User: The surface this antibody Fv covers on its target, an MmcQ/YjbR family DNA-binding protein from Hyphomicrobiales, spans several strands, nearby loops and a helical stretch. What does it offer a binder?

Target: MTPQDVRRIALALPEAIESQHLGRPEFRSGGKTFATLPDEQRVVLRLHHAQQERLVRIDPARFAPATGGFGQLGWTSLSLAGADEAALQEALKMAWRNVAPKSAIFRLRASV

Starting Fv: VH: QITLKESGPTLVKPTQTLTLTCTVSGFSLTSYAVHWIRQPPGKALEWLGVISDTGITLYNAAFMSRLTITKDNSKNQVVLTMNNMDPVDTATYYCARSTIYSEIFRYWGQGTLVTVSS VL: DIQMTQSPSSLSASVGDRVTITCKASQDIYNELAWYQQKPGKAPKLLIYDADKRATGVPDRFSGSGYGTDFTFTISSLQPEDIATYFCQQYYSLPATFGQGTKLEIK

Computed backbone of the complex, before any changes:
């Protein structure tokens, strides 16, 4: 998968918008960032600590905690080279659900 | 415009508790983490701790026994409390906002010098 | 904790000179290094992040390089307004740690 695939999938989520911080793309919903693209090799996802622990345990080849304090706060790196479309879609949706307004979550359920 | 400003006492006696307030503007504390960093005179910066957008705190192990960071999202305030102050704690204290996923400090308060002496 | 060892501790140079400052990490930090400028009585100003990327609004005479443990900060042509102390900082792991600084003076 590529950063362009991340952009396509993330922006399909309800009320998701793209912005940037120090030239790094970030994806936001409800005024909060749920994913960032630090480089061409990975996407960093805002996950809860329990979600991170499970993903890193099950799939350590593709998932690792983010570096620094953000990794301890639940932010999780997903390798784009190792990811398929289904894995990327599920990971981005999980991160988006952690920040999205309840009204946006309801609309996603209703349209599926 | 993103701003941070530290306020509180400039003189504290040994053993007293320091309380500093960081007032933020131009961003929501529900969206960004805020850090406390200090600089003893003529010395390197020392990272003290962070409070996340969800209110989770992480502290530098060297200070965690006497350090508490709290916030009030509605008042745009982050509060540092440091117990049992000692003259070696004399420093300029900064609050800073990191980027979203890295401890890169682009936005700093002006800093406040806190002197700890009898 | 990751130690950041910066050299030299002070440096005197003329306007127009090329200035080089080095920073060494006690372990591999990949590219997770920033450089700051600090003028007396002021907060640090971010100049370089990710070892080699200039922050917005930073003049192109400021540059950085390195990967792993050895990092270099360069001012290609020193200007009078560049009088300051310069620090490196790693953000690979907590606690974030800073070099002790290089005080840059104009001859």
């Amino acid at each position: 998968m590529t950063p362009q695939d991340v952009r396509r999938i993330a922006l399909a989520l309800p009320e998701a918008i793209e912005s940037q911080h120090l030239g790094r793309p970030e994806f936001r919903s409800g005024g909060k960032t749920f994913a960032t693209l630090p480089d061409e090799q990975r996407v960093v996802l805002r996950l809860h600590h329990a979600q991170q622990e499970r993903l890193v345990r099950i799939d350590p080849a593709r998932f690792a905690p983010a570096t620094g304090g953000f990794g301890q706060l639940g932010w999780t790196s997903l390798s784009l080279a190792g990811a398929d479309e289904a894995a990327l879609q599920e990971a981005l949706k999980m991160a988006w659900r952690n920040v999205a307004p309840k009204s946006a979550i309801f609309r996603l359920r209703a349209s599926v | 415009q993103i701003t941070l400003k530290e306020s509180g006492p400039t003189l504290v006696k040994p053993t007293q508790t320091l309380t500093l307030t960081c007032t933020v503007s131009g961003f929501s504390l529900t969206s960004y983490a805020v850090h406390w960093i200090r600089q003893p005179p003529g010395k390197a910066l020392e990272w003290l701790g962070v409070i996340s957008d969800t209110g989770i705190t992480l502290y530098n192990a060297a200070f965690m026994s006497r350090l508490t960071i709290t916030k009030d999202n509605s008042k745009n305030q982050v509060v540092l409390t440091m117990n049992n102050m000692d003259p070696v704690d004399t420093a300029t204290y900064y609050c800073a906002r990191s980027t979203i996923y890295s401890e890169i400090f682009r936005y700093w308060g002006q800093g406040t010098l806190v002197t700890v002496s009898s | 904790d990751i130690q950041m060892t910066q050299s030299p501790s002070s440096l005197s140079a003329s306007v127009g000179d090329r200035v080089t400052i080095t920073c060494k990490a006690s372990q591999d930090i990949y590219n997770e290094l920033a450089w700051y400028q600090q003028k007396p009585g002021k907060a640090p100003k971010l100049l370089i992040y990710d070892a080699d990327k200039r922050a917005t609004g930073v003049p192109d005479r400021f540059s950085g390089s390195g990967y792993g443990t050895d990092f270099t900060f360069t001012i290609s042509s020193l200007q009078p307004e560049d009088i300051a102390t310069y620090f490196c900082q790693q953000y690979y792991s907590l606690p974030a740690t800073f070099g002790q600084g290089t005080k840059l003076e104009i001859k």

Reply: The strands mix charged side chains with threonines and aromatic rings, while the loops and helical stretch combine glycines with hydrophobic residues. Every structure and binding effect described here is a computer prediction, with nothing measured. HC and LC mark the binder's heavy and light chains, each numbered sequentially rather than by an antibody scheme.

User: What happens with HC Asp53→Asn, in CDR-H2?

Reply: It brings a large predicted loss against the starting design. The aspartate forms a salt bridge with target Arg46, and with asparagine the Fv cannot be placed reliably. Since the two side chains are similar in size, the missing negative charge is the likely cause.

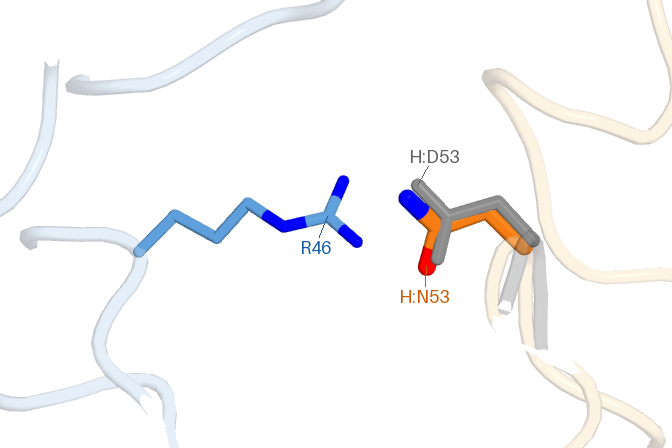
HC Asp53→Asn is overlaid on the earlier pose beside target Arg46, with the old side chain gray, the new one orange and the target blue. These views use one predicted model apiece and draw its polar contacts as dashes; the text follows the consensus of the predictions, so the two can differ.

User: And LC Leu94→Ser, in CDR-L3?

Reply: Predicted binding is about the same, so the starting design remains the current lead. Leucine rests on target Gly69, whereas serine only grazes target Gly68, Gly69 and Gln72. Elsewhere, HC Ala33 gains contact with target Phe70 and HC Leu58 leaves target Leu73, perhaps an even trade.

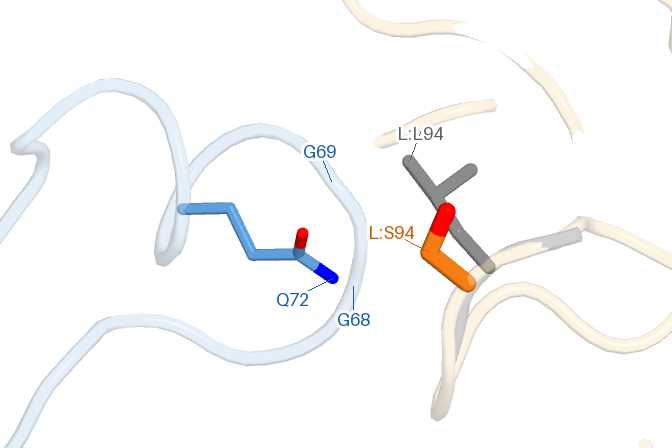
LC Leu94→Ser appears with target Gly68, Gly69 and Gln72.

User: How does HC Thr99→Gln fare, in CDR-H3?

Reply: It is predicted to weaken binding sharply. Threonine lies against target His21 and Leu22, and the glutamine candidate has no dependable pose. A longer polar side chain may not fit that space.

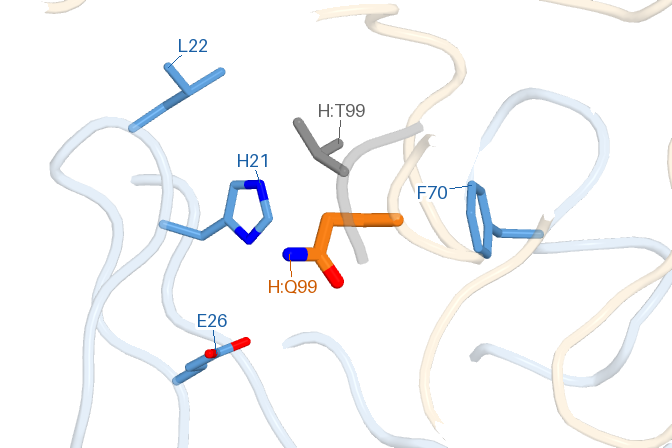
HC Thr99→Gln is overlaid on the earlier pose near target His21, Leu22, Glu26 and Phe70.

User: What about its neighbour, HC Ser98→Asp?

Reply: The prediction is essentially unchanged, and serine stays. Aspartate sits against target Phe70, which serine only brushes. However, HC Thr99 loses contact with target His21, and HC Tyr101 loses its hydrogen bond to target Arg24.

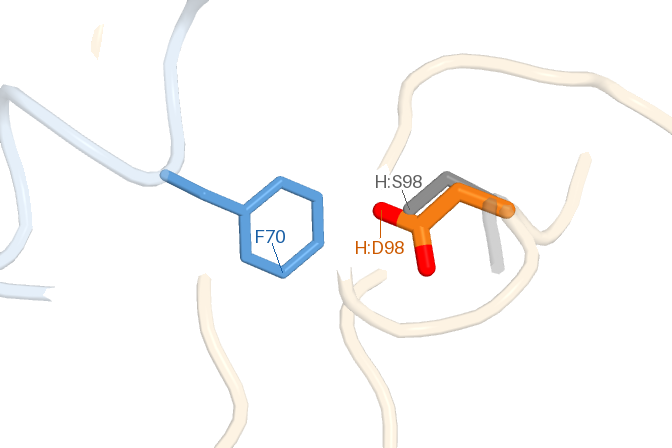
HC Ser98→Asp is shown beside target Phe70.

User: And HC Arg97→Asn, at the base of that loop?

Reply: This is predicted to be neutral and is not kept. Arginine scarcely reaches target His21, and asparagine has no consistent partner. Surrounding contacts shift both ways: HC Ile100, for example, gains a backbone hydrogen bond to target Trp75 but leaves target Thr33.

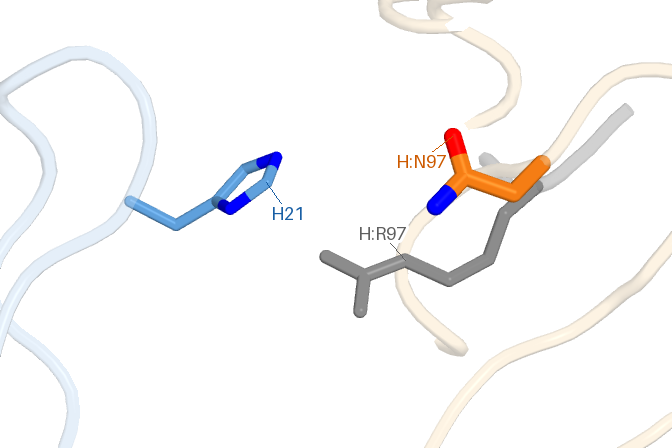
HC Arg97→Asn is drawn with target His21.

User: What does HC Ser52→Gly do in CDR-H2?

Reply: The result is a predicted loss. Serine lies against target Leu73, and with glycine the binding arrangement becomes uncertain. Removing the side chain may both cost that contact and loosen the loop carrying HC Asp53.

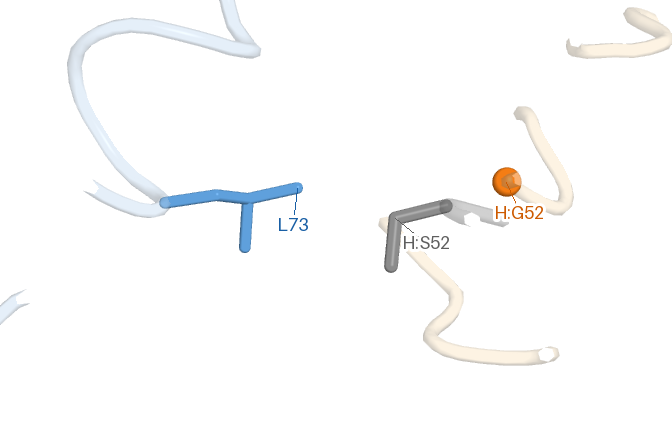
HC Ser52→Gly appears next to target Leu73.

User: What about HC Ile100→Trp, in CDR-H3?

Reply: Binding is predicted to weaken greatly. Isoleucine fits against target Thr33 and Trp75, while the tryptophan candidate finds no convincing placement. Its double ring is probably too bulky for this spot on the strands.

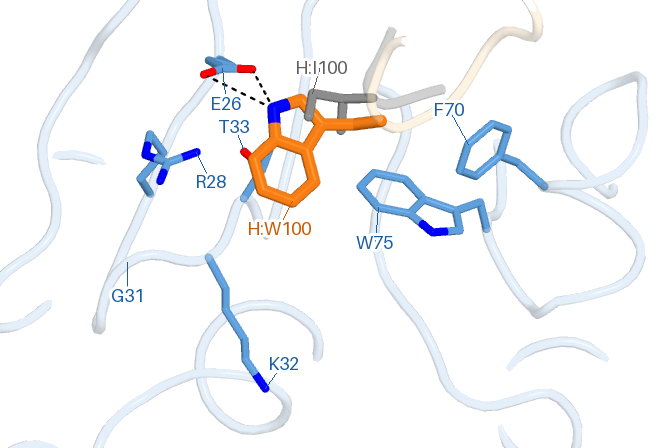
HC Ile100→Trp is shown among target residues including Thr33, Phe70 and Trp75.

User: How about HC Arg106→Asp, further along the loop?

Reply: That gives a predicted gain and becomes the current lead. Arginine leans on target Leu22, whereas aspartate hydrogen-bonds to target His21, plausibly because a short carboxylate is well placed to meet the histidine ring.

The loop's other contacts also move. HC Tyr101 switches its hydrogen bond from target Arg24 to Glu26, HC Ile100 trades contact with target Thr33 for a backbone hydrogen bond to Trp75, and HC Thr99 leaves target Leu22. Outside the loop, HC Ala33 meets target Phe70. The benefit may therefore extend beyond the one new bond.

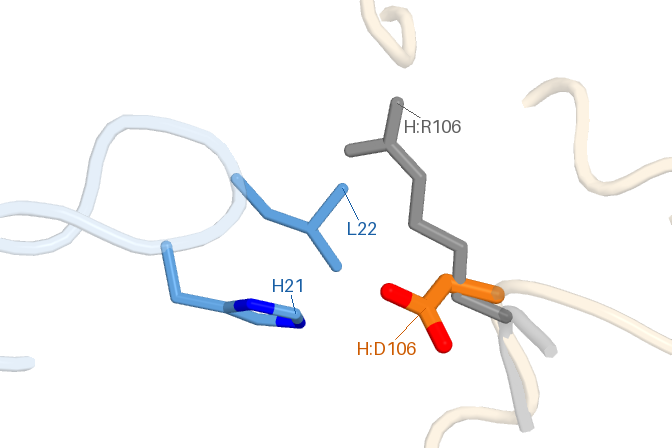
HC Arg106→Asp is drawn with target His21 and Leu22.

User: On that background, what does HC Tyr101→Leu do?

Reply: It causes a large predicted loss. Tyrosine hydrogen-bonds to target Glu26 and lies against target Thr33, Thr36 and Trp75. Leucine has neither the hydroxyl nor the flat ring, which may explain why no trustworthy pose emerges.

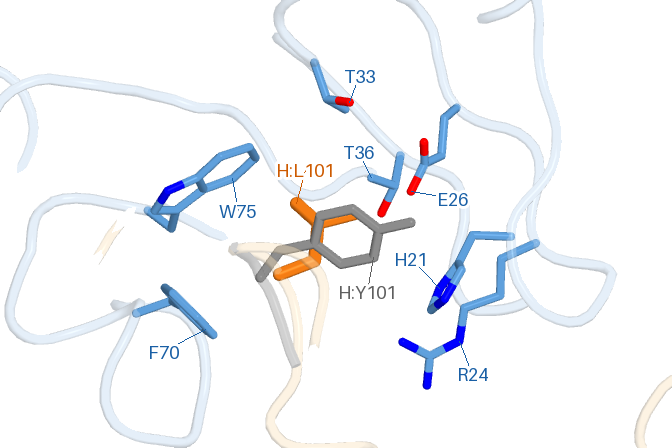
HC Tyr101→Leu appears among target residues including Glu26, Thr33, Thr36 and Trp75.

User: And HC Ile100→Pro?

Reply: Proline is predicted to strengthen binding, and it joins HC Asp106 in the current lead. Both isoleucine and proline rest on target Trp75 and make a backbone hydrogen bond to it, so the contacts do not explain the gain. One possibility is that proline's ring holds the loop in a suitable shape.

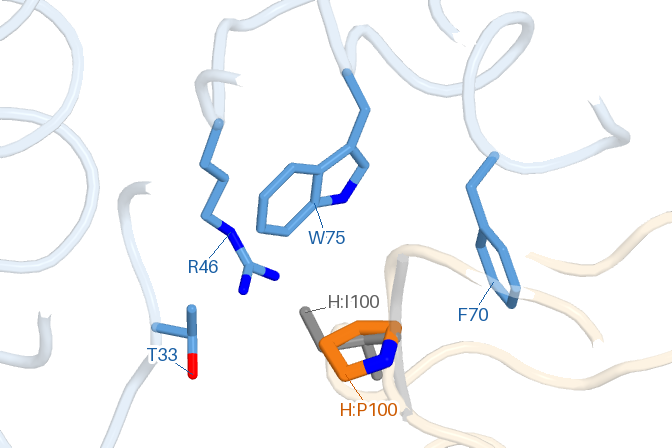
HC Ile100→Pro is shown with target Thr33, Arg46, Phe70 and Trp75.

User: What comes of HC Asp53→Gly?

Reply: A steep loss is predicted. Glycine cannot form the salt bridge to target Arg46, and the complex is no longer modelled with confidence. Together with the asparagine result, this suggests that the carboxylate itself matters.

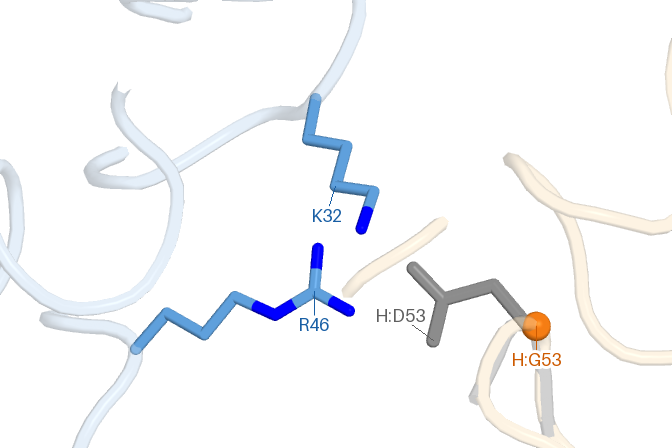
HC Asp53→Gly is drawn beside target Lys32 and Arg46.

User: How does HC Tyr101→Val compare with the current lead?

Reply: It is predicted to weaken binding. Valine keeps contact with target Thr36 and Trp75 and adds Val44, but gives up Thr33 and the hydrogen bond to Glu26. Some packing appears elsewhere, yet backbone hydrogen bonds vanish between HC Thr30 and target Lys32 and between HC Pro100 and target Trp75. As with leucine, hydrophobicity alone seems unable to replace tyrosine.

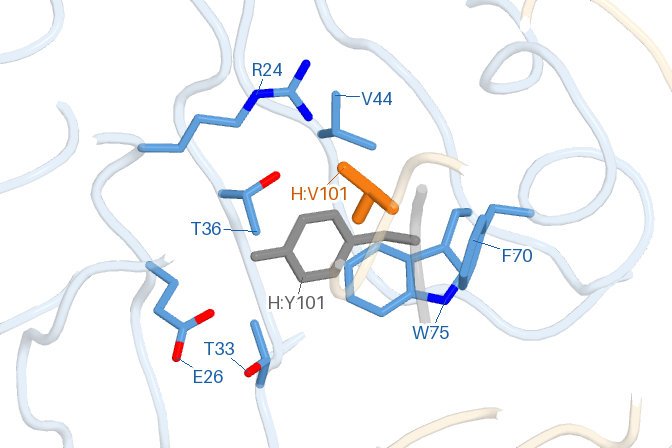
HC Tyr101→Val appears among target residues including Glu26, Thr36, Val44 and Trp75.

User: What about HC Ser102→Asn, next door?

Reply: Predicted binding holds level, and serine is retained. In this comparison both side chains only skim target Arg24 and Phe70, so the amide apparently adds little.

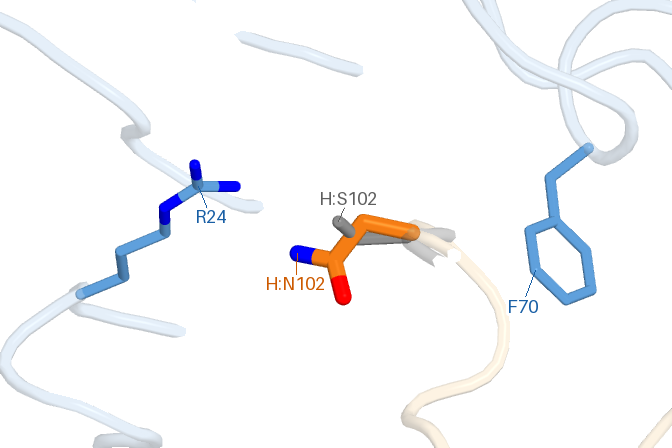
HC Ser102→Asn is shown near target Arg24 and Phe70.

User: What does LC Leu94→Ser do in the current lead?

Reply: Here it yields a predicted gain and is carried forward. Serine again replaces leucine's packing against target Gly69 with glancing contacts. HC His35 and HC Val50 now settle against target Phe70, while HC Leu58 shifts from target Leu73 to Gln72.

The benefit looks indirect, with the smaller residue perhaps letting the heavy chain close around the helical stretch. The same change is neutral without HC Asp106 and HC Pro100, so its value appears to depend on the background.

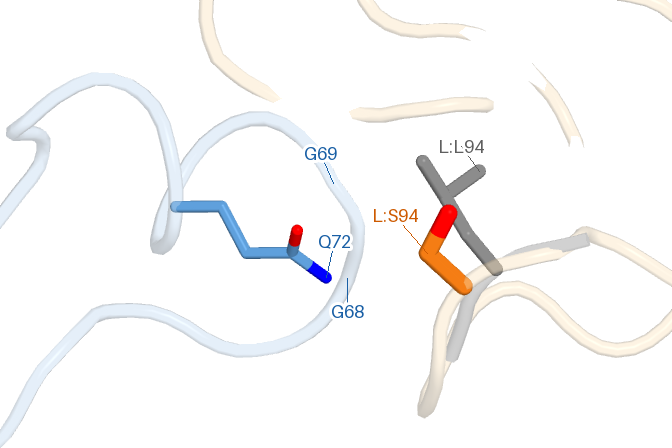
LC Leu94→Ser is drawn with target Gly68, Gly69 and Gln72.

User: And LC Ser93→Asn, also in CDR-L3?

Reply: There is no appreciable predicted difference, so the current lead stands. Either residue makes only marginal contact with target Gly68, which suggests a peripheral position.

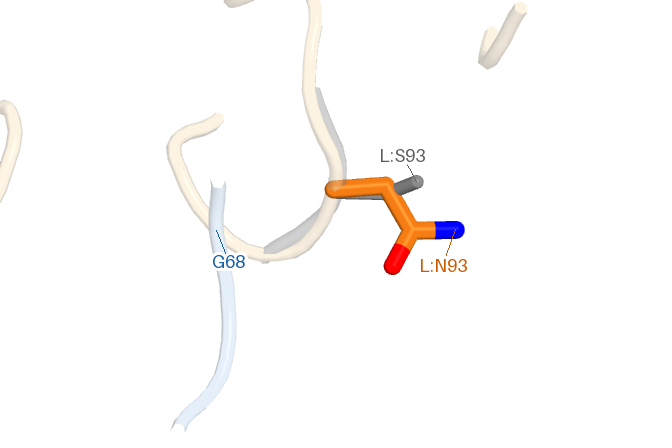
LC Ser93→Asn appears beside target Gly68.

User: What happens with HC Asp106→His?

Reply: The predicted loss is large. Histidine rests on target Leu22, as arginine does, and the hydrogen bond to target His21 disappears. HC Ser31 gains a hydrogen bond to the backbone of target Gly31, but HC Tyr101 packs less against target Glu26. HC Asp53 also loses a salt bridge that it makes to target Lys32 in the current lead.

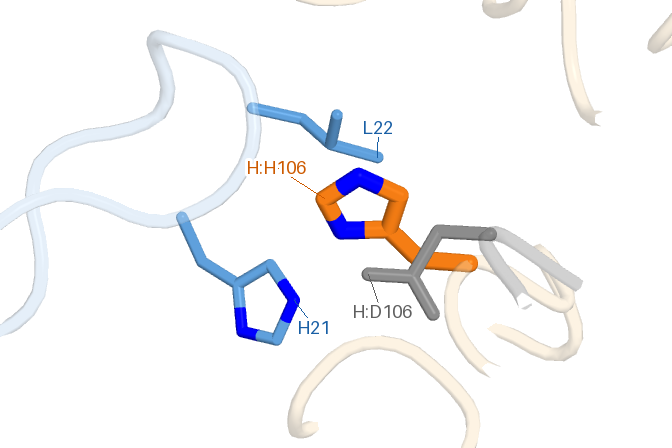
HC Asp106→His is shown with target His21 and Leu22.

User: And HC Asp106→Glu?

Reply: Glutamate is predicted to weaken binding, though less severely. It keeps the charge but likewise exchanges the bond to target His21 for contact with Leu22. Despite some new contacts elsewhere, HC Thr30 and HC Asp53 lose their bonds to target Lys32, and HC Val50 leaves target Phe70. Charge alone seems insufficient here without aspartate's shorter reach.

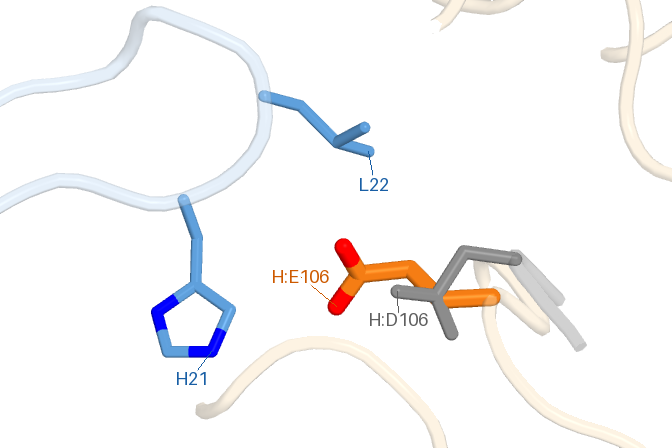
HC Asp106→Glu is drawn beside target His21 and Leu22.

User: What about HC Pro100→Tyr?

Reply: Binding is predicted to weaken substantially. Tyrosine touches target Thr33, and both it and HC Ser31 hydrogen-bond to target Arg28. However, proline's contacts with target Trp75 are gone, as are those of HC Val50, HC Asp53 and HC Ile56 with target Phe70, Lys32 and Leu73, respectively. As with tryptophan, a large ring probably disturbs the wider fit.

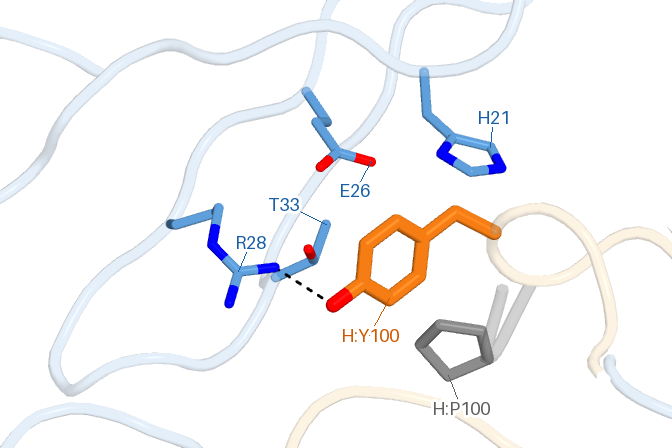
HC Pro100→Tyr is shown with the old binder overlaid on the new pose, near target His21, Glu26, Arg28 and Thr33.

User: Which candidate comes out best overall?

Reply: The one combining HC Arg106→Asp, HC Ile100→Pro and LC Leu94→Ser. It shows a large predicted gain over the start, and its interface is modelled with confidence.

Its sequence: VH: QITLKESGPTLVKPTQTLTLTCTVSGFSLTSYAVHWIRQPPGKALEWLGVISDTGITLYNAAFMSRLTITKDNSKNQVVLTMNNMDPVDTATYYCARSTPYSEIFDYWGQGTLVTVSS VL: DIQMTQSPSSLSASVGDRVTITCKASQDIYNELAWYQQKPGKAPKLLIYDADKRATGVPDRFSGSGYGTDFTFTISSLQPEDIATYFCQQYYSSPATFGQGTKLEIK

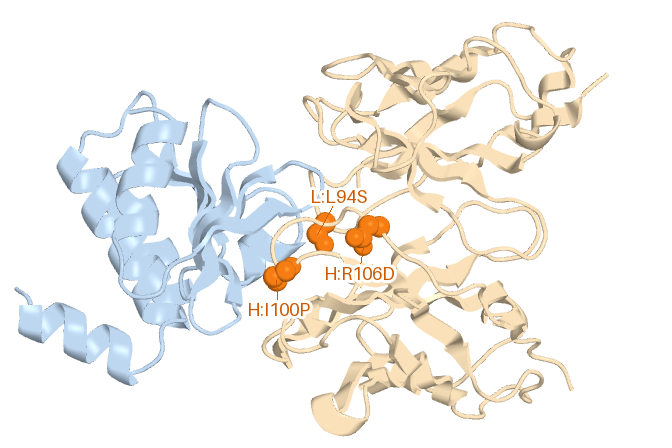
The whole final complex is shown with the target pale blue, the binder pale orange and the side chains that differ from the start as orange spheres.

User: So what does this target want from a binder?

Reply: The predictions favor aspartate at HC 53, facing target Arg46 and Lys32, and at HC 106, hydrogen-bonding to target His21. Against the strands, they favor compact proline at HC 100 on target Trp75, and tyrosine at HC 101, which combines broad packing with a hydrogen bond to target Glu26. Threonine is preferred to glutamine at HC 99, and serine to glycine at HC 52. With that CDR-H3 in place, serine is favored at LC 94, and HC Ala33, HC His35 and HC Val50 gather around target Phe70.

Other modelled contacts go untested by any change. They include the salt bridge from LC Asp50 to target Arg24, and hydrogen bonds from LC Glu32, LC Tyr92 and HC Glu103 to the target stretch from Thr67 to Gly69.

The predictions argue against removing the charge at HC 53, placing large aromatics at HC 100, using aliphatic residues at HC 101 or lengthening the side chain at HC 106.